Interviewer: What surface does this minibinder cover on its target, a response regulator receiver protein from Solidesulfovibrio?

The target sequence is MTSERIRVLIIDDEALLGLAAQDYLEDEGRFEAFVAEDAESGLDLLRRQAIDVCLVDLRLPGSSGIEFMLQAQDLYPALRFLVHTGSPEEQFPKAIMQDIPGFRGVLYKPVADMEVIVRALDNALR

The starting binder is SLEEEVRRILDEYPELAEYRREAEEYIRARRRGERPSRRASAGVFDLAEGVEEVARRHAEARR

In silico complex, binder last:
């Protein structure tokens, strides 16, 4: 149909990580990437910018990435989500997935390379 | 600043020195207002993911 870029919102409080991911995805050429350092900034950006998929850290200052996804999904039914987390022992409850219809998978830190993230983003939109 | 943060990490955590070249390249591009290369960006992404693990190991070794 169209070759519009995939719009990705990266929510992670580590600014260096978010900026590096943004720069990688935009250099790859199929993505337009945006960065927010907390849930409030992420929700505010969703109000101003059409986003196709979020890459969400579960540990955020003042709240959780799960709470962000629940709120964002309620407001934006078509939005998709990937979790990018460093704590696999912190179980991602399966029941919460049913409350987040746009949830498309978990990537555990550290990923092998950014191509893993690129493939996960592609799959999340199919 | 972004440059100050990268420099501090590399000074504090010698085990992350393998990313120095990519990190310097990344900073140089951003200073020029250019988009860093895919390779430089991937290296800095890996650096950022590695800081948490290495910082934990340093805390364990500090006694």
């Amino acid at each position: 149909m169209t070759s519009e870029r995939i719009r990705v919102l990266i929510i992670d409080d580590e600014a260096l990580l978010g900026l590096a991911a943004q720069d990688y995805l935009e250099d790859e050429g199929r993505f337009e990437a945006f960065v927010a350092e907390d849930a409030e900034s992420g929700l505010d950006l969703l109000r101003r910018q059409a986003i196709d998929v979020c890459l969400v850290d579960l540990r955020l200052p003042g709240s959780s990435g799960i709470e962000f996804m629940l709120q964002a999904q309620d407001l934006y039914p078509a939005l998709r989500f990937l979790v990018h987390t460093g704590s696999p022992e912190e179980q991602f409850p399966k029941a919460i997935m049913q409350d987040i219809p746009g949830f498309r998978g978990v990537l555990y830190k550290p990923v092998a390379d950014m191509e893993v993230i690129v493939r996960a983003l592609d799959n999340a939109l199919r | 600043s972004l440059e100050e943060e990268v420099r501090r990490i590399l000074d504090e955590y010698p085990e992350l020195a393998e990313y120095r070249r990519e990190a310097e390249e990344y900073i140089r591009a951003r200073r020029r207002g250019e988009r860093p290369s895919r390779r430089a960006s991937a290296g800095v992404f890996d650096l950022a993911e590695g800081v948490e693990e290495v910082a934990r190991r340093h805390a364990e070794a500090r006694r």

Designer: It covers a helix with hydrophobic Leu16, Leu17, Ala20 and Ala21 and acidic Asp23 and Asp27, plus nearby His84 and the Lys109 to Met114 stretch. All structures and outcomes here are computed, so real binding may differ.

Interviewer: The first round is p.Phe45Leu/p.Leu47Phe, in the binder's third helix. What do those residues touch?

Designer: Phe45 nestles among target Leu17, Ala21, His84, Val111, Met114 and Ile117, while Leu47 grazes Leu16. The pair is predicted to impair binding greatly, leaving no reliable pose. Leucine may underfill the pocket, though either substitution could be responsible.

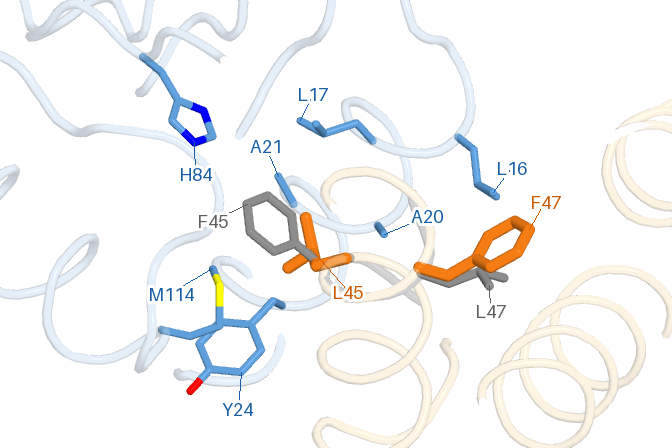
Close-up of p.Phe45Leu/p.Leu47Phe near target Leu16, Leu17 and Met114, with old side chains gray, new ones orange and target residues blue. Here and below, any dashes link polar atoms that lie close in one sampled model; only those that persist from model to model count as bonds in the text.

Interviewer: What about p.Phe45Ile alone, in that pocket?

Designer: Predicted binding suffers badly. Isoleucine reaches only target Ala20, Ala21 and Met114, suggesting that the pocket needs the ring's size and shape as well as its hydrophobicity.

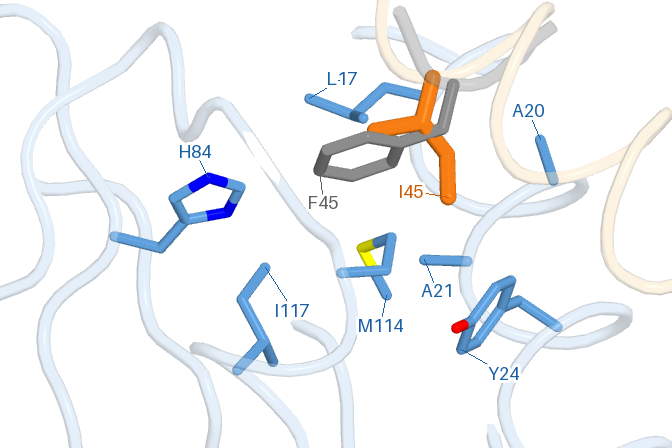
Position 45 with p.Phe45Ile, among target Ala20, Ala21, His84 and Met114.

Interviewer: And p.Pro36Lys/p.Arg38Trp/p.Val44Ile/p.Glu49Asp?

Designer: The binder's loop residue Pro36 rests on target Asp23. In its third helix, Arg38 forms a salt bridge with target Asp27, Val44 contacts Leu16 and Ala20, and Glu49 hydrogen-bonds to His84 and the Val111 backbone. The set is predicted to impair binding severely. No dependable pose emerges, so the cause is unresolved.

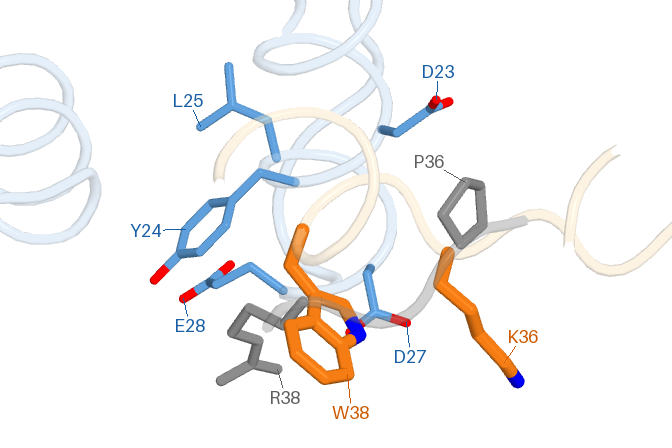
The p.Pro36Lys/p.Arg38Trp substitutions, overlaid on the earlier pose near target Asp23 and Asp27.

Interviewer: How does p.Arg35Lys/p.Glu49Trp fare?

Designer: Arg35, in the binder's loop, pairs with target Asp27, and Glu49 lies against target Lys109 and Pro110. The model predicts much weaker binding and cannot settle on a pose. Tryptophan may be too bulky there, but its effect is not isolated.

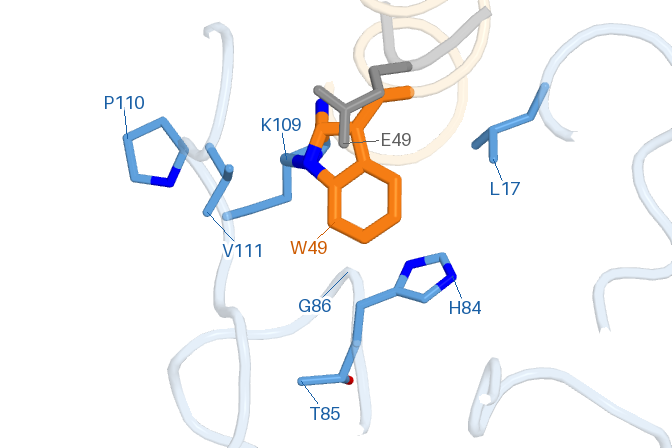
The p.Glu49Trp substitution beside target His84, Lys109 and Pro110.

Interviewer: What does p.Ala42Val do?

Designer: Ala42, in the third helix, sits against target Tyr24. Valine is predicted to impair binding. It also reaches target Met114, but binder Arg38 loses contact with target Glu28, so the extra bulk may shift the helix.

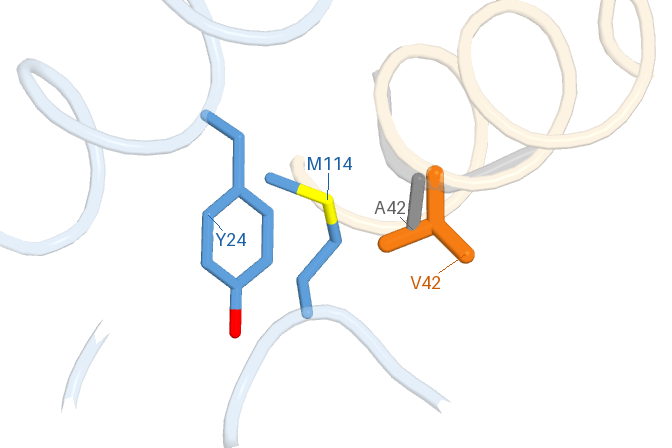
Target Tyr24 and Met114 around p.Ala42Val.

Interviewer: And p.Glu49Asp by itself?

Designer: This shortens the side chain bonded to target His84 and Val111. It is predicted to impair binding sharply, with no trustworthy pose. Perhaps the shorter carboxylate sits in the interface without reaching those partners.

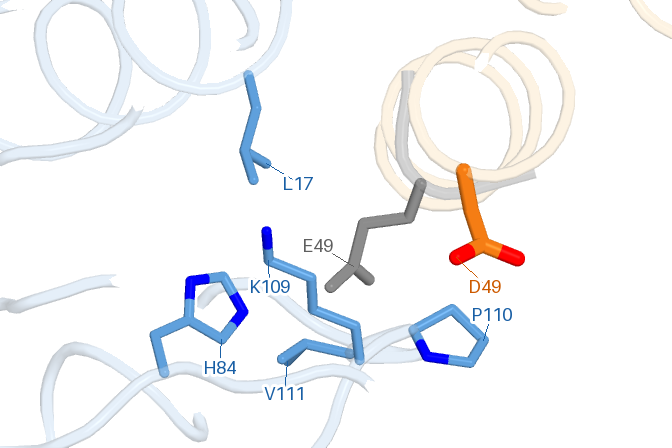
The p.Glu49Asp substitution near target His84 and Val111.

Interviewer: Next is p.Arg30Glu/p.Pro36Glu/p.Ala42Thr/p.Glu49Gly.

Designer: Arg30, in the second helix, forms a salt bridge with target Asp23, which Pro36 also touches. Ala42 meets target Tyr24, and Glu49 meets His84. A large loss of binding is predicted, and the pose becomes uncertain. New acids beside Asp23 could repel it, among other possible causes.

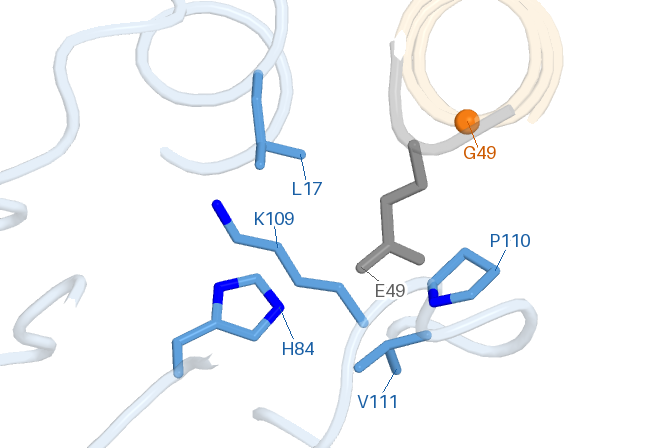
The p.Glu49Gly substitution facing target His84, Lys109 and Val111.

Interviewer: What about p.Arg30Val/p.Arg38Glu/p.Ser41Met/p.Ala48Gln?

Designer: The arginines pair with target Asp23 and Asp27. Along the third helix, Ser41 touches target Asp23 and Tyr24, and Ala48 touches Leu16 and Leu17. Together the substitutions are predicted to impair binding heavily, with no credible placement. Lost charge pairing and crowding at small positions are both plausible.

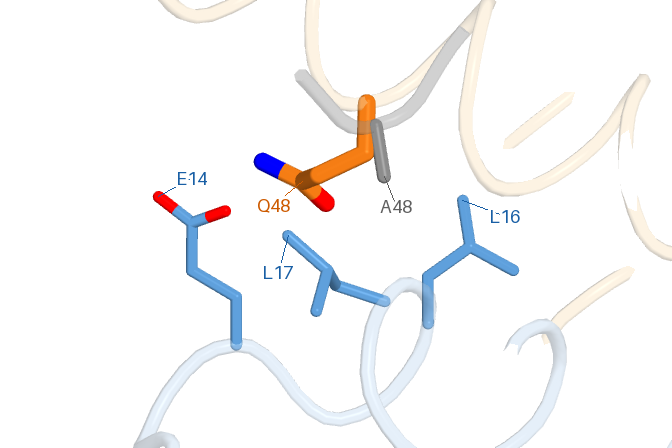
The p.Ala48Gln substitution, overlaid on the earlier pose near target Leu16 and Leu17.

Interviewer: And p.Tyr26Phe/p.Arg38Ala/p.Phe45Ile/p.Ala48Met?

Designer: Tyr26, in the second helix, hydrogen-bonds to target Asp23 and the backbone of Leu19 and Ala20. The others meet target Asp27, the pocket and Leu16, respectively. Predicted binding falls steeply, and no pose is convincing. Ile45 was damaging alone, so this says little about the rest.

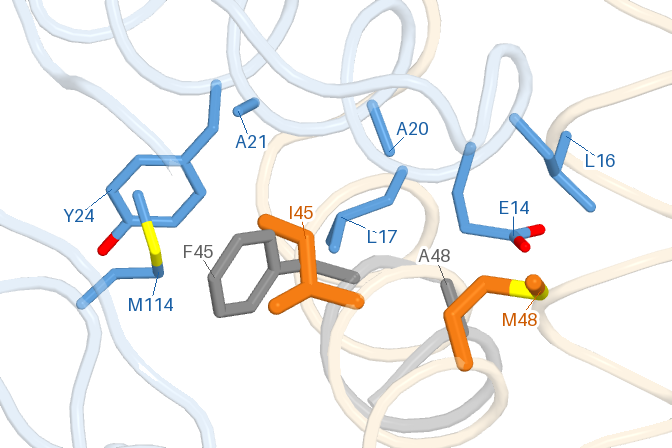
The p.Phe45Ile/p.Ala48Met substitutions near target Leu16, Leu17 and Ala21.

Interviewer: What happens with p.Asp46Met?

Designer: Asp46, in the third helix, has no stable partner. Methionine is predicted to improve binding, and this variant replaces the start as the current lead. It lies against target Val111, Asp113 and Met114, although binder Leu2 leaves target Leu16. A flexible nonpolar chain probably suits this patch better than an acid near Asp113.

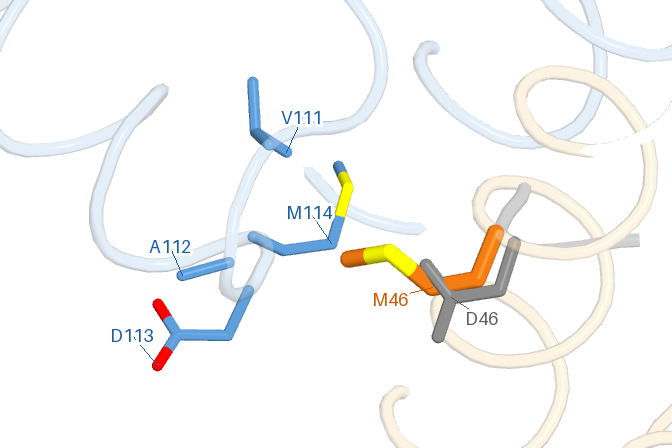
The p.Asp46Met substitution beside target Val111, Asp113 and Met114.

Interviewer: Then p.Glu25Ala/p.Met46Tyr/p.Glu49Gln/p.Glu52Arg?

Designer: Glu25, in the second helix, makes no lasting contact. Met46 covers target Val111, Glu49 bonds to His84, and third-helix Glu52 brushes Gly86 and Lys109. The combination is predicted to impair binding relative to the current lead. Gln49 keeps the hydrogen bonds, Arg52 skims target Arg59, and Tyr46 trades Asp113 and Met114 for Pro110 and Ala112. That trade may contribute, but nothing isolates it.

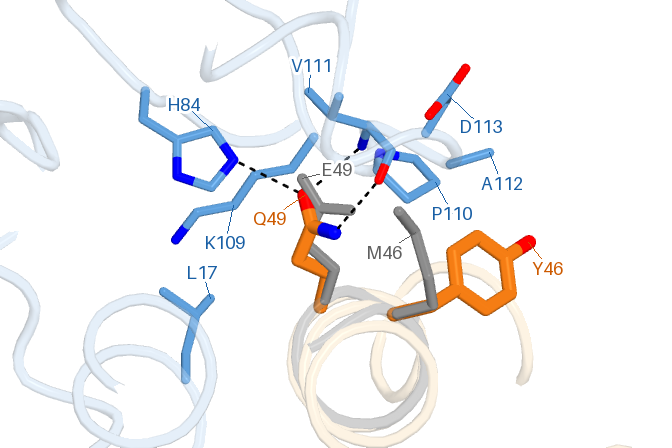
The p.Met46Tyr/p.Glu49Gln substitutions near target His84, Pro110 and Val111.

Interviewer: How about p.Pro36Tyr/p.Val44Ala?

Designer: Pro36 touches target Asp23, and Val44 touches Leu16 and Ala20. This pair is predicted to impair binding substantially. Tyr36 hydrogen-bonds to Asp23, but Ala44 scarcely reaches its neighbours, and binder Arg35 stops nestling against target Glu26 and Asp27. Removing proline may reshape the loop.

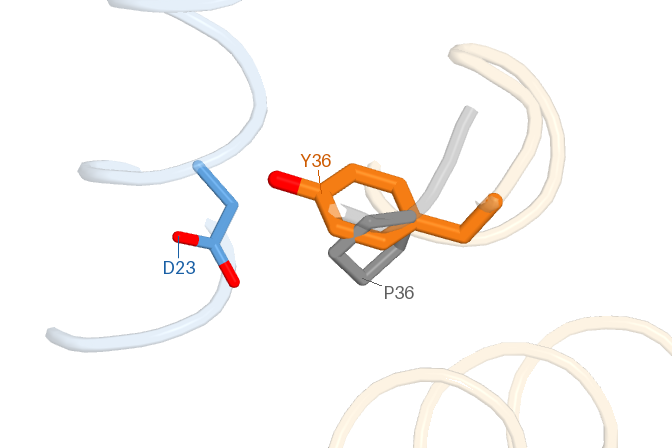
The p.Pro36Tyr substitution next to target Asp23.

Interviewer: And p.Arg30Lys/p.Glu53Leu?

Designer: Arg30 touches target Leu19 and pairs with Asp23, while third-helix Glu53 has no regular partner. The pair is predicted to improve binding and becomes the current lead. Lys30 keeps the salt bridge, and Leu53 lies on target Lys109 and Pro110. Added nonpolar contact is a plausible reason, though the effects cannot be separated.

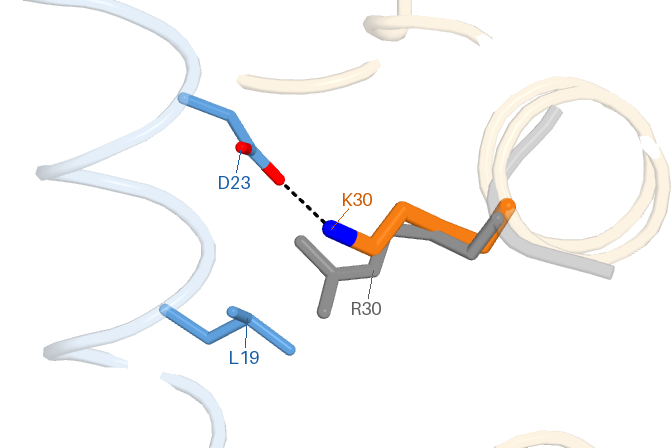
The p.Arg30Lys substitution near target Leu19 and Asp23.

Interviewer: What comes of p.Arg38His/p.Phe45Tyr?

Designer: Arg38 pairs with target Asp27, and Phe45 fills the pocket. Here the prediction is impaired binding. Tyr45 keeps the pocket contacts and hydrogen-bonds to target His84, while His38 offers Asp27 only a hydrogen bond. Losing the salt bridge or burying a hydroxyl could outweigh the new bond.

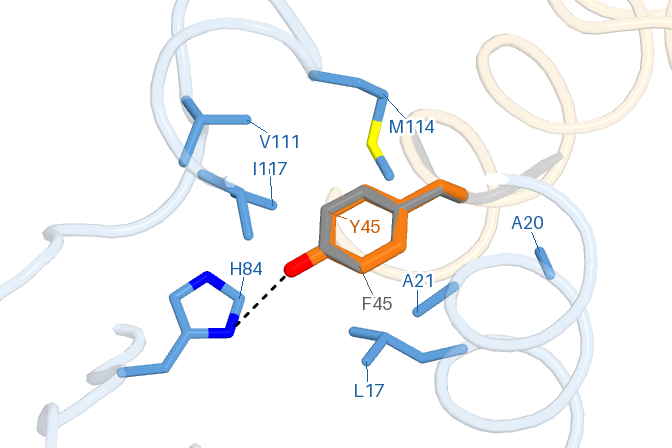
The p.Phe45Tyr substitution among target Leu17, His84 and Met114.

Interviewer: What about p.Glu49Ser/p.Glu52Pro?

Designer: Glu49 bonds to target His84 and Val111. In the current lead, Glu52 pairs with target Arg59 and Lys109 but sits near acidic Asp57. The substitutions are predicted to improve binding, so both are kept. Ser49 only grazes the target, and Pro52 rests on target Gly86. Shedding acids may help, but the contacts do not fully explain it. Glu49's hydrogen bonds appear dispensable in this setting.

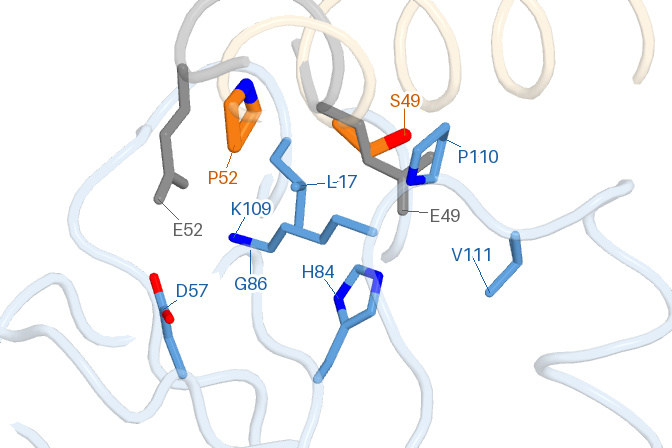
The p.Glu49Ser/p.Glu52Pro substitutions near target Asp57, His84 and Gly86.

Interviewer: And p.Glu5Thr/p.Val44Ala/p.Gly50Ser/p.Arg63Gln?

Designer: Glu5, in the first helix, touches target Leu16 near acidic Glu14. Val44 meets target Leu16 and Ala20, third-helix Gly50 skims Pro110, and terminal Arg63 has no steady partner. Improved binding is predicted, making this the current lead. Thr5 keeps Leu16 without the charge clash, Ser50 settles on Pro110, and binder Leu2 gains target Ala15 and Leu19. Less repulsion may help. Ala44 again makes little contact, so its earlier pairing with Tyr36 does not rule it out.

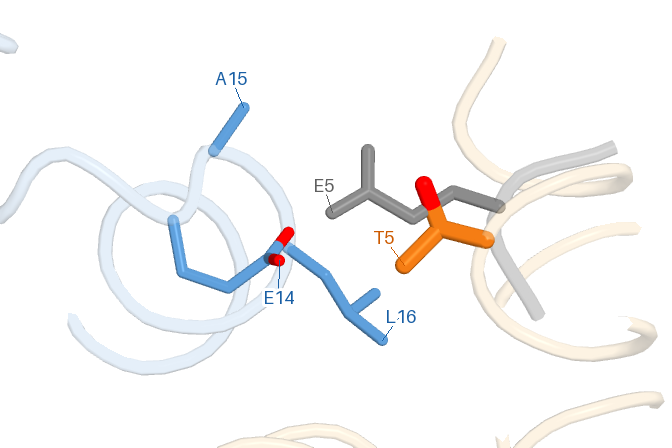
The p.Glu5Thr substitution beside target Glu14 and Leu16.

Interviewer: Which design is best overall?

Designer: That one, with predicted binding far better than the start's and a confidently modelled interface. It carries p.Glu5Thr/p.Arg30Lys/p.Val44Ala/p.Asp46Met/p.Glu49Ser/p.Gly50Ser/p.Glu52Pro/p.Glu53Leu/p.Arg63Gln.

Its sequence is SLEETVRRILDEYPELAEYRREAEEYIRAKRRGERPSRRASAGAFMLASSVPLVARRHAEARQ

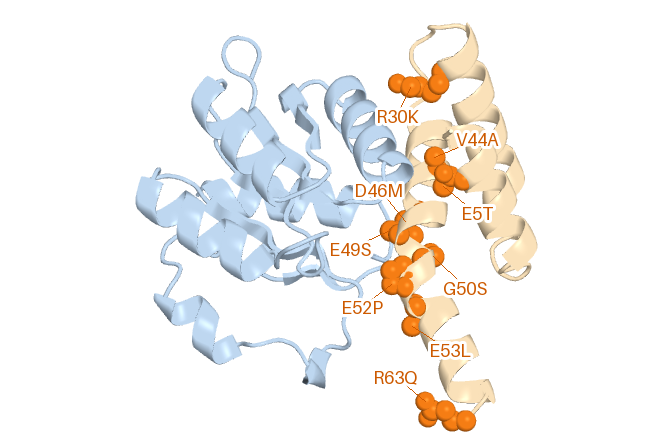
The final complex, with the target pale blue, the binder pale orange and side chains that differ from the start as orange spheres.

Interviewer: So what does this target want from a binder?

Designer: The predictions favor phenylalanine at binder position 45, in the pocket lined by target Leu17, Ala21, His84, Met114 and Ile117, with methionine at 46 over Val111 and a small residue at 42 against Tyr24. Less directly, they support positive charges at 30 and 38 for target Asp23 and Asp27, and retaining binder Tyr26, Pro36, Ser41 and Ala48, which were changed only in combinations. Uncharged residues at 5, 49, 50, 52 and 53 appear to suit the edges around target Leu16, Gly86 and Pro110.

They disfavor isoleucine at 45, valine at 42, aspartate at 49 and, more tentatively, acids facing the target's own acids.